The target was ADP-ribose 1''-phosphate phosphatase from Diaporthales, possibly a single domain of that protein.

Target sequence: MFHSPITSIASIPASPDTATTTFFLHATNCLGVWGTGIAKALKEQFPAAFEADMQSCHRGCLPGKHPSGEKLDNLVGTCHLIPSNAVSNAAPFSIVCLRTSRGYGRQTKGRAGLDRKDDVLGQTRLALQDFRAQLARLGMERQKDFVVWSPRINSGGFHIPWERTEELIEEVFKGWEGTWFVMTPL

Starting minibinder sequence: MKKIIRESPDLSPKEIIEIFGETVIENVKESIRRGKPLSLEERAERVIERLREYSEEKKEKKK

Modelled complex:
Amino acid sequence: MFHSPITSIASIPASPDTATTTFFLHATNCLGVWGTGIAKALKEQFPAAFEADMQSCHRGCLPGKHPSGEKLDNLVGTCHLIPSNAVSNAAPFSIVCLRTSRGYGRQTKGRAGLDRKDDVLGQTRLALQDFRAQLARLGMERQKDFVVWSPRINSGGFHIPWERTEELIEEVFKGWEGTWFVMTPL
Amino acid sequence: MKKIIRESPDLSPKEIIEIFGETVIENVKESIRRGKPLSLEERAERVIERLREYSEEKKEKKK
């Protein structure tokens, strides 16, 4: 039963308020790799969203090379919002990628590793502020019906205590009307 | 912005994403059946309830 593919919202008569006001948020690297945990599950269920993020990260890169240098500096600390209105196989909600670290794991030749914890925190603040700016352009600041679902961002493979990220979310979205559901223990 | 912490049952990330997606779709279908949007509270409650139901079904099958 639960192994059935999730039907894209495009195959169901639209309810724009539901699809356009629901966001699932996760932290990502800037390398376009959704390799573990929630990110892997999202890639498996919504490959078009993964492809959009991967292409965004690799735009302008040499073939066969990971993003590096100035490209990584421009990507990290940003938010990639992938709307639910994409063509077939789109998620029935918007997927939000907070680019909180340049890479993941141990740095190897040609591939960035996990950033230092203080840098991840600063980059998380910047990415949340970018998300806030994009939501403001979508008219969400006063929208009581918009909702964000997320795991404990950064607390897994990026090793940031959840409380630090939680404080940033509360600070950045102070005074906003929507609701943020945090799914634990994710 | 309100922040609400929900304890998810001990389910894999794959199971959570599948159930979440299925429930968002069912919320759209229910809104159509009723001819009006579901409230935020009902949409969220249906997600959490479905996750709990799946977890209980999984535990019962392990017996």

All structures and binding effects described here were computed, and none was measured experimentally.

## Round 1: V47T

V47T, in the binder's second helix, caused a large predicted loss and was discarded. Valine had rested against W149, on a strand of the target, and threonine kept that contact. The two side chains are similar in shape, but threonine replaces a methyl group with a hydroxyl. The likely cost was placing a polar group against an aromatic ring without a good hydrogen-bonding partner.

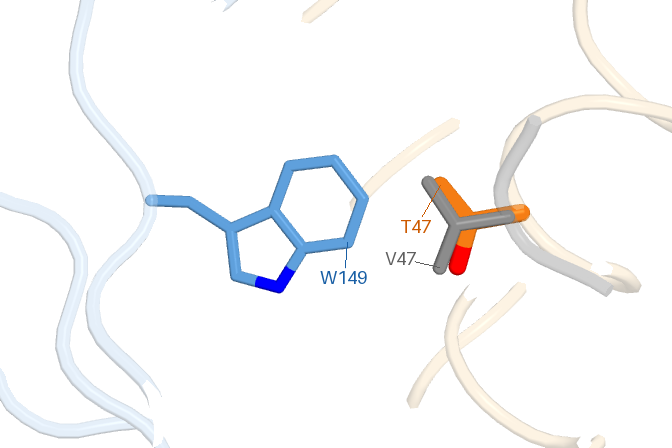
V47T beside target W149, with the old side chain in gray, the new one in orange and the target in blue. Here and below, any dashes link polar atoms that lie close in one sampled model; the text counts only contacts that most of the models share.

## Round 2: K3E

With K3E, in the binder's strand, computed binding stayed about level, and the parent sequence was retained. Lysine had formed salt bridges with target E166 and E170. Glutamate brought a like charge near both, while touching E166 and V182. That such a reversal was tolerated suggests the salt bridges contributed little, perhaps because water screened the charges.

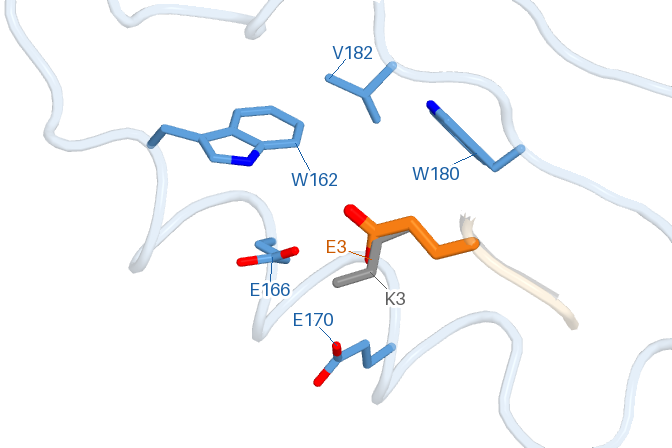
K3E with target W162, E166, E170, W180 and V182.

## Round 3: F20W

F20W, in the first helix, gave a better predicted binder and became the parent sequence. Phenylalanine had sat among the target's aromatic residues F24, F93 and W149. Tryptophan preserved these contacts and also reached target M183. Its larger ring system probably filled this hydrophobic site more completely.

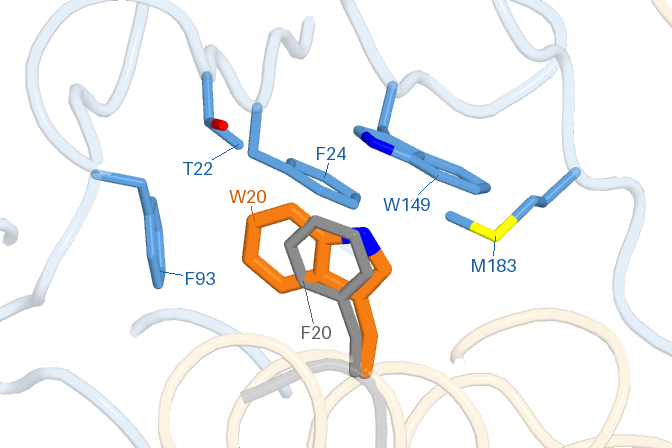
F20W among target T22, F24, F93, W149 and M183.

## Round 4: G21V

G21V, at the next position along the helix, underperformed in silico and was dropped. Glycine had only grazed target F46, whereas valine lay directly against it. The added contact thus brought no benefit. A branched side chain may have crowded a place where the helix needed to approach the target closely.

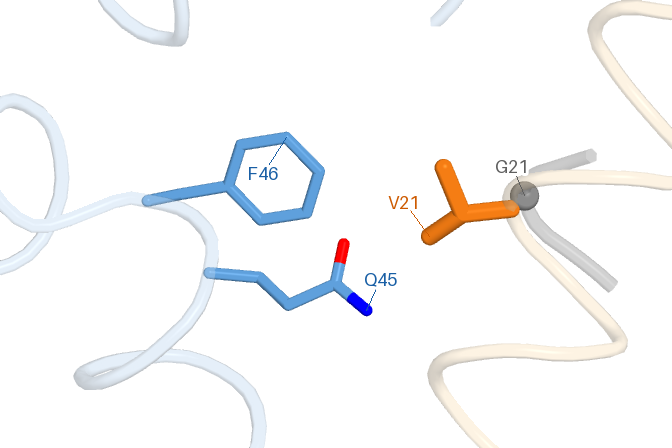
G21V near target Q45 and F46.

## Round 5: P13D

The edit P13D, early in the first helix, made no appreciable difference to predicted binding and was not kept. Aspartate maintained proline's contacts with target G37 and I38 and added a hydrogen bond to the I38 backbone. Nearby, binder I17 gained target F46, while binder I16 lost target M183. These changes may have offset one another.

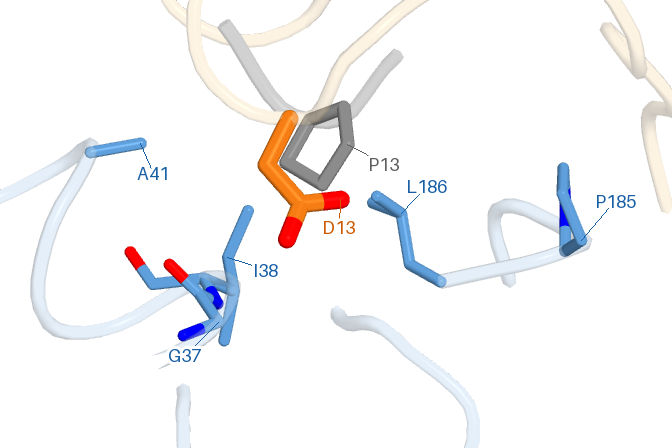
P13D with target G37, I38, A41, P185 and L186.

## Round 6: V24M

The modelled interaction grew stronger with V24M, in the first helix, and this edit joined F20W in the parent sequence. Valine had touched target P92 and F93, while methionine retained only F93, and the binder shifted its position. Binder R43 gained a salt bridge with target D145, and binder I17 reached target F46. Meanwhile, binder M1 lost a backbone hydrogen bond with target F173, and binder I16 lost target M183.

The local contacts did not explain the gain. Methionine is flexible and suits a helix better than valine does, so it may have let the whole helix settle more favorably.

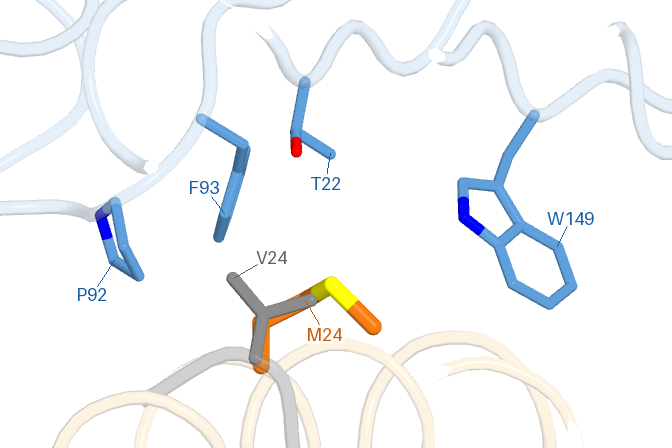
V24M with target T22, P92, F93 and W149.

## Round 7: I16L

I16L, also in the first helix, performed much like the parent sequence in silico and was set aside. Isoleucine had leaned on target L186, whereas leucine only brushed M183 and P185. The binder's I17 contact with target F46 and its R43 salt bridge with target D145 both disappeared, and binder R6 gained a hydrogen bond with target T184. The two contacts acquired in round 6 therefore seemed dispensable.

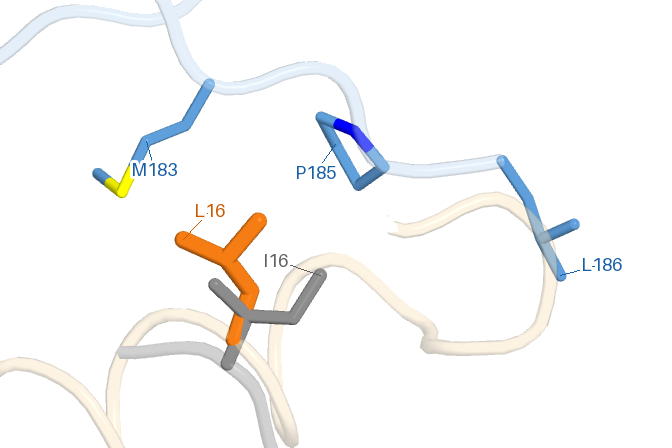
I16L near target M183, P185 and L186.

## Round 8: I25Q

Computed binding was essentially unchanged by I25Q, which was not carried forward. At this first-helix position, both isoleucine and glutamine touched P92 in a target loop. The site was probably peripheral enough for glutamine to supply the contact while leaving its amide in water.

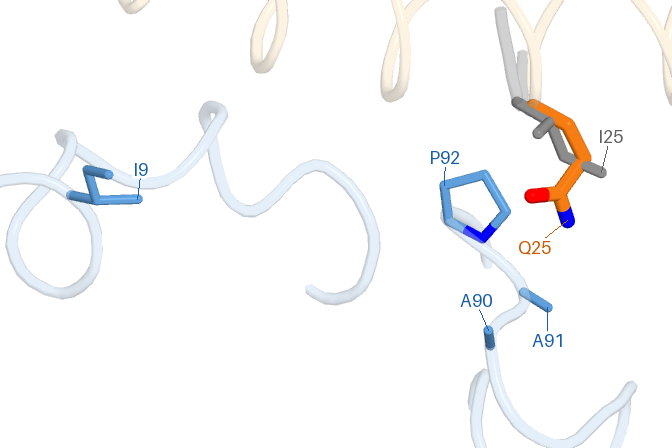
I25Q with target I9, A90, A91 and P92.

## Round 9: A44Q

A44Q, in the second helix, produced a much poorer predicted binder and was rejected. Alanine had fitted against target W149 and F181, and glutamine met the same rings. Despite some new contacts elsewhere, binder S8 lost its hydrogen bond to the backbone of target T184, and binder I17 and I25 lost target F46 and P92, respectively. Glutamine was probably too large, too polar or both for this site. As in round 1, a polar replacement facing target W149 fared badly.

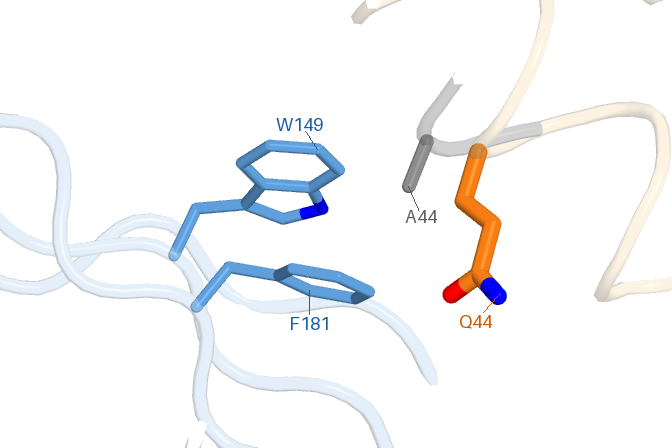
A44Q against target W149 and F181.

## Round 10: E26D

E26D, in the first helix, was neutral for predicted binding, so the parent sequence stood. Neither glutamate nor the shorter aspartate made a lasting contact with the target, leaving little for side-chain length to affect.

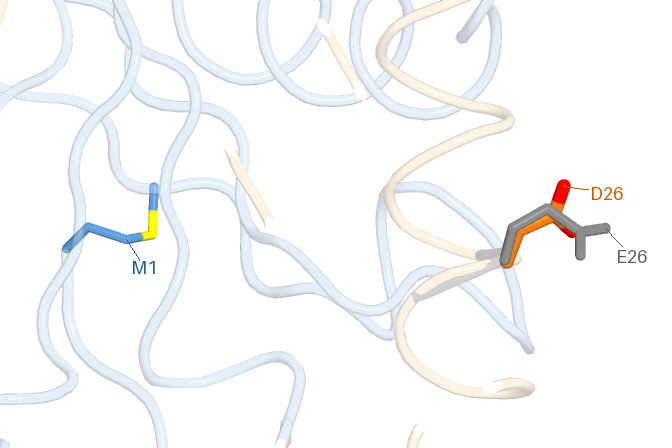
E26D shown with target M1.

## Round 11: E26A

Removing the charge at the same position with E26A also left computed binding about where it was, and the edit was not adopted. Alanine likewise stayed clear of the target. Elsewhere, binder R6, W20 and R43 gained contacts with target T184, M183 and D17, respectively, without evident benefit. Neither length nor charge appeared to matter at position 26.

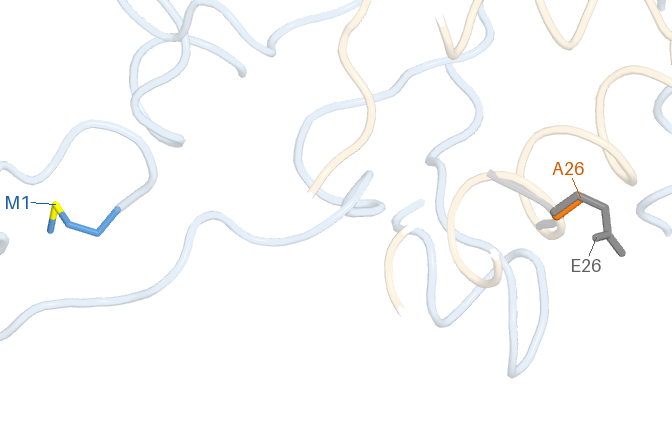
E26A shown with target M1.

## Round 12: E7L

E7L, in the binder's strand, brought neither a predicted gain nor a loss and was left out. Glutamate had scarcely reached target T184. Leucine lay against M183 and T184 and formed a backbone hydrogen bond with the latter as the binder repositioned. At the binder's N-terminus, M1 exchanged its backbone partner from target W176 to W180, and K2 gave up target G178 and T179 for a salt bridge with E166. The strand seemed to have found an alternative alignment of similar quality.

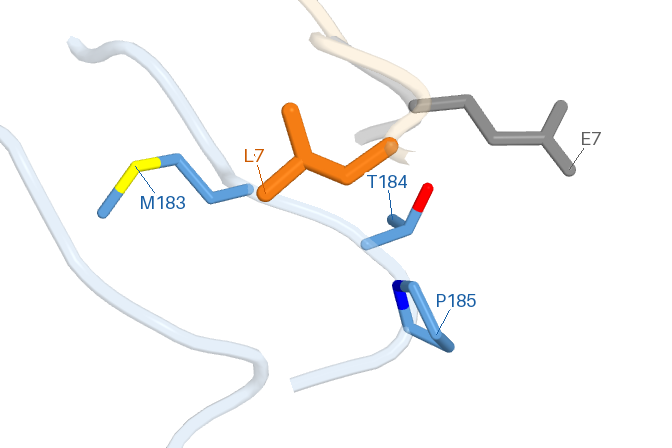
E7L beside target M183, T184 and P185.

## Round 13: M24P

Computed binding fell sharply with M24P, and methionine was retained. Methionine had contacted target F93, but the proline variant could not be placed reliably on the target, so its contacts were unknown. Proline lacks the backbone NH needed for helical hydrogen bonding and probably distorted the first helix. This agreed with the idea from round 6 that position 24 benefits from a residue well suited to a helix.

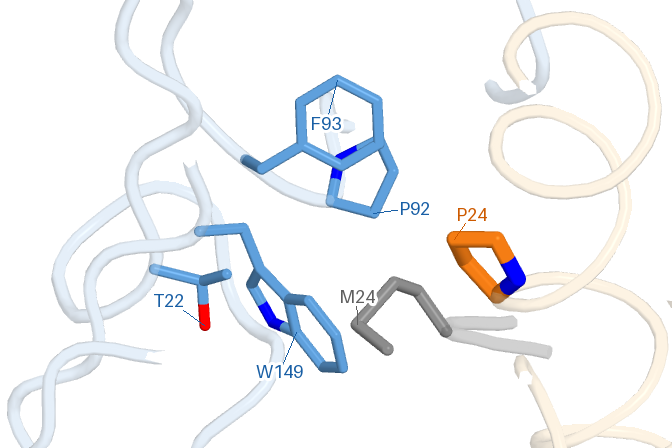
M24P with target T22, P92, F93 and W149.

## Round 14: K29E

The modelled interaction was about as strong with K29E as without it, and the parent sequence remained in place. Neither residue at this first-helix position engaged the target consistently, which probably explains the tolerance of a charge reversal. Binder W20 regained target M183, while binder S8 and R43 lost their polar contacts with target T184 and D145.

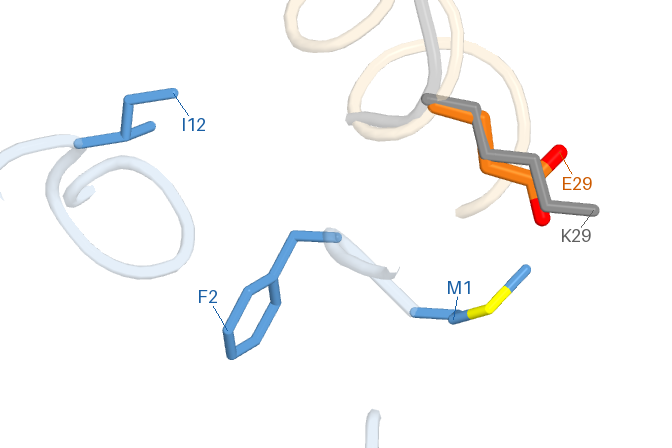
K29E with target M1, F2 and I12.

## Round 15: I17F

I17F, in the first helix, underperformed by a wide margin in silico and was abandoned. Isoleucine had nestled among target F24, I38, A41, L42, Q45 and F46. Phenylalanine kept all but Q45, yet the binder moved. Its P13 lost target G37, its I16 slid from target L186 to M183 and P185, and its S8 lost the hydrogen bond to target T184. The rigid ring was probably too bulky for a pocket that isoleucine already filled, in contrast to the roomier site at position 20.

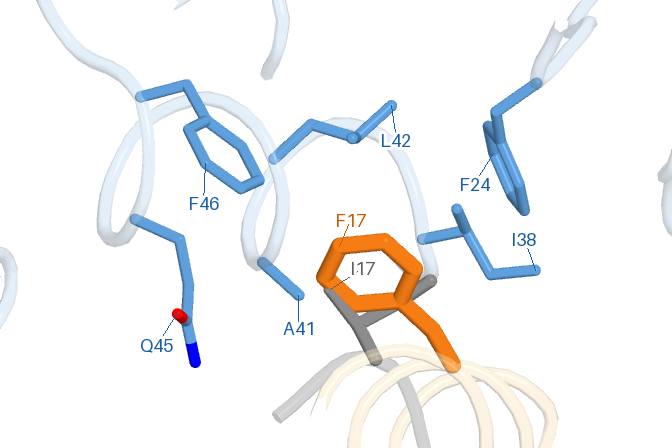
I17F among target F24, I38, A41, L42, Q45 and F46.

## Round 16: P9L

P9L, in the binder's strand, outperformed the parent sequence in silico and was added to F20W and V24M. Proline had made no persistent target contact, whereas leucine formed backbone hydrogen bonds with target T184 and L186. The strand also realigned, with binder M1 now bonding to the backbone of target F173 instead of W176, and binder K2 taking up W176 and touching E177. Because the new bonds at position 9 involved the main chain, the gain may have come from removing proline more than from leucine itself. Restoring the backbone NH would allow strand pairing to extend further.

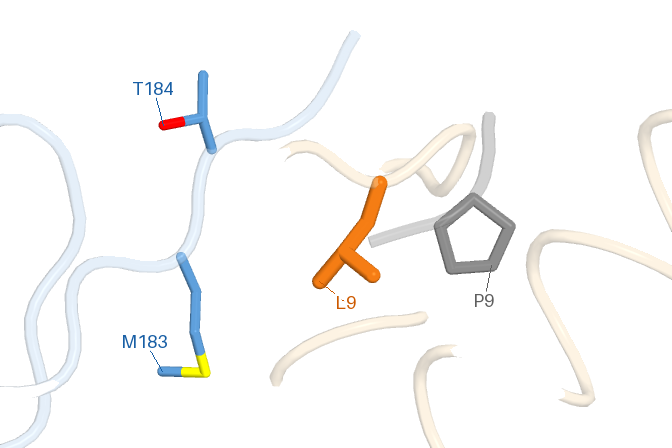
P9L near target M183 and T184.

## Round 17: S8D

S8D, in the realigned strand, had no clear effect on computed binding and was not retained. Aspartate kept serine's contact with target L186 and added a salt bridge with target R152. As in round 2, an ion pair seemed to count for little, possibly because it barely repaid the cost of drawing the charges out of water.

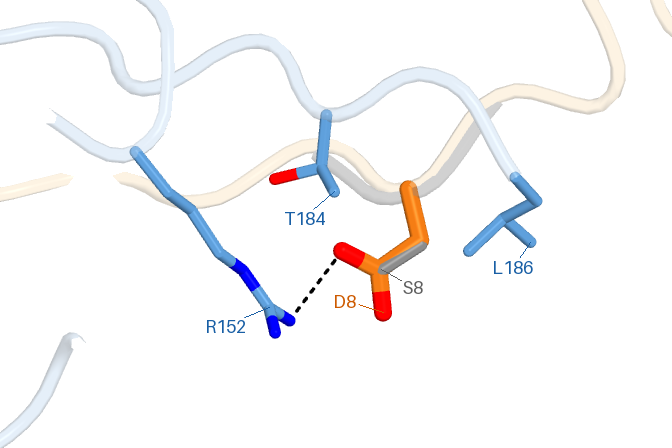
S8D with target R152, T184 and L186.

## Round 18: E7K

E7K was an equally good predicted binder, or nearly so, and did not replace the parent sequence. Glutamate and lysine made the same backbone hydrogen bonds with target V182 and T184. Binder L11 gained a backbone bond with target L186, while a few side-chain contacts lapsed elsewhere. Together with E7L, this suggested that position 7 served mainly through its backbone.

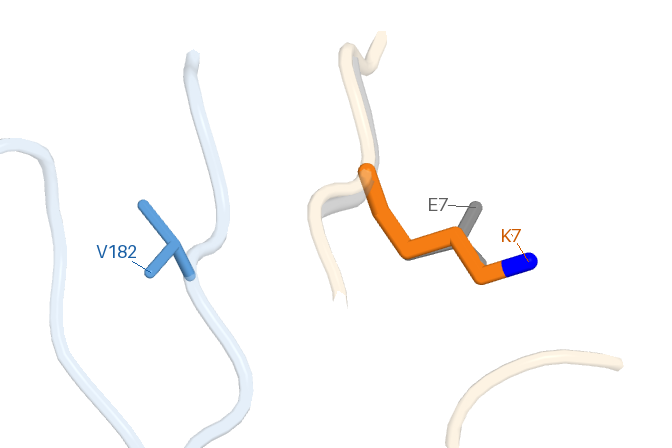
E7K beside target V182.

## The final design

The best design was that of round 16, combining F20W, V24M and P9L. It was a far better predicted binder than the starting sequence, and its interface was modelled with confidence.

Final sequence: MKKIIRESLDLSPKEIIEIWGETMIENVKESIRRGKPLSLEERAERVIERLREYSEEKKEKKK

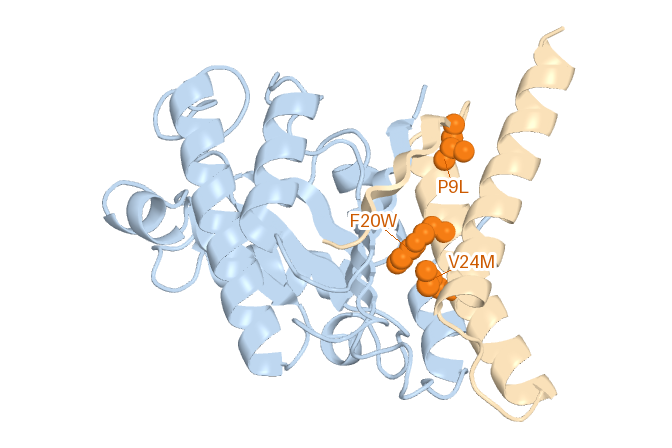
The whole final complex, with the target in pale blue, the binder in pale orange and the side chains that differ from the start as orange spheres.

## What the target wants from a binder

The predictions favored a continuous binder strand paired with the target strand around W180 to T184 and reaching L186. In the final design, binder K3, I5, E7 and L9 supplied these backbone bonds, and position 9 did better without proline.

They also favored hydrophobic side chains of well-matched size on the binder's two helices. Position 17 preferred isoleucine to phenylalanine in the pocket around target F24, I38, A41 and L42, whereas position 20 benefited from tryptophan among target F24, F93, W149 and M183. Methionine was the best residue tried at position 24, beside target F93. Small nonpolar residues, A44 and V47, suited the surface of target W149.

The changes the predictions disfavored were polar replacements at binder positions 44 and 47, added bulk at 17 and 21, and proline at 24. Charge changes at positions 3, 7, 8, 13, 26 and 29 had little computed effect, so shape fit and backbone pairing appeared more rewarding than additional salt bridges.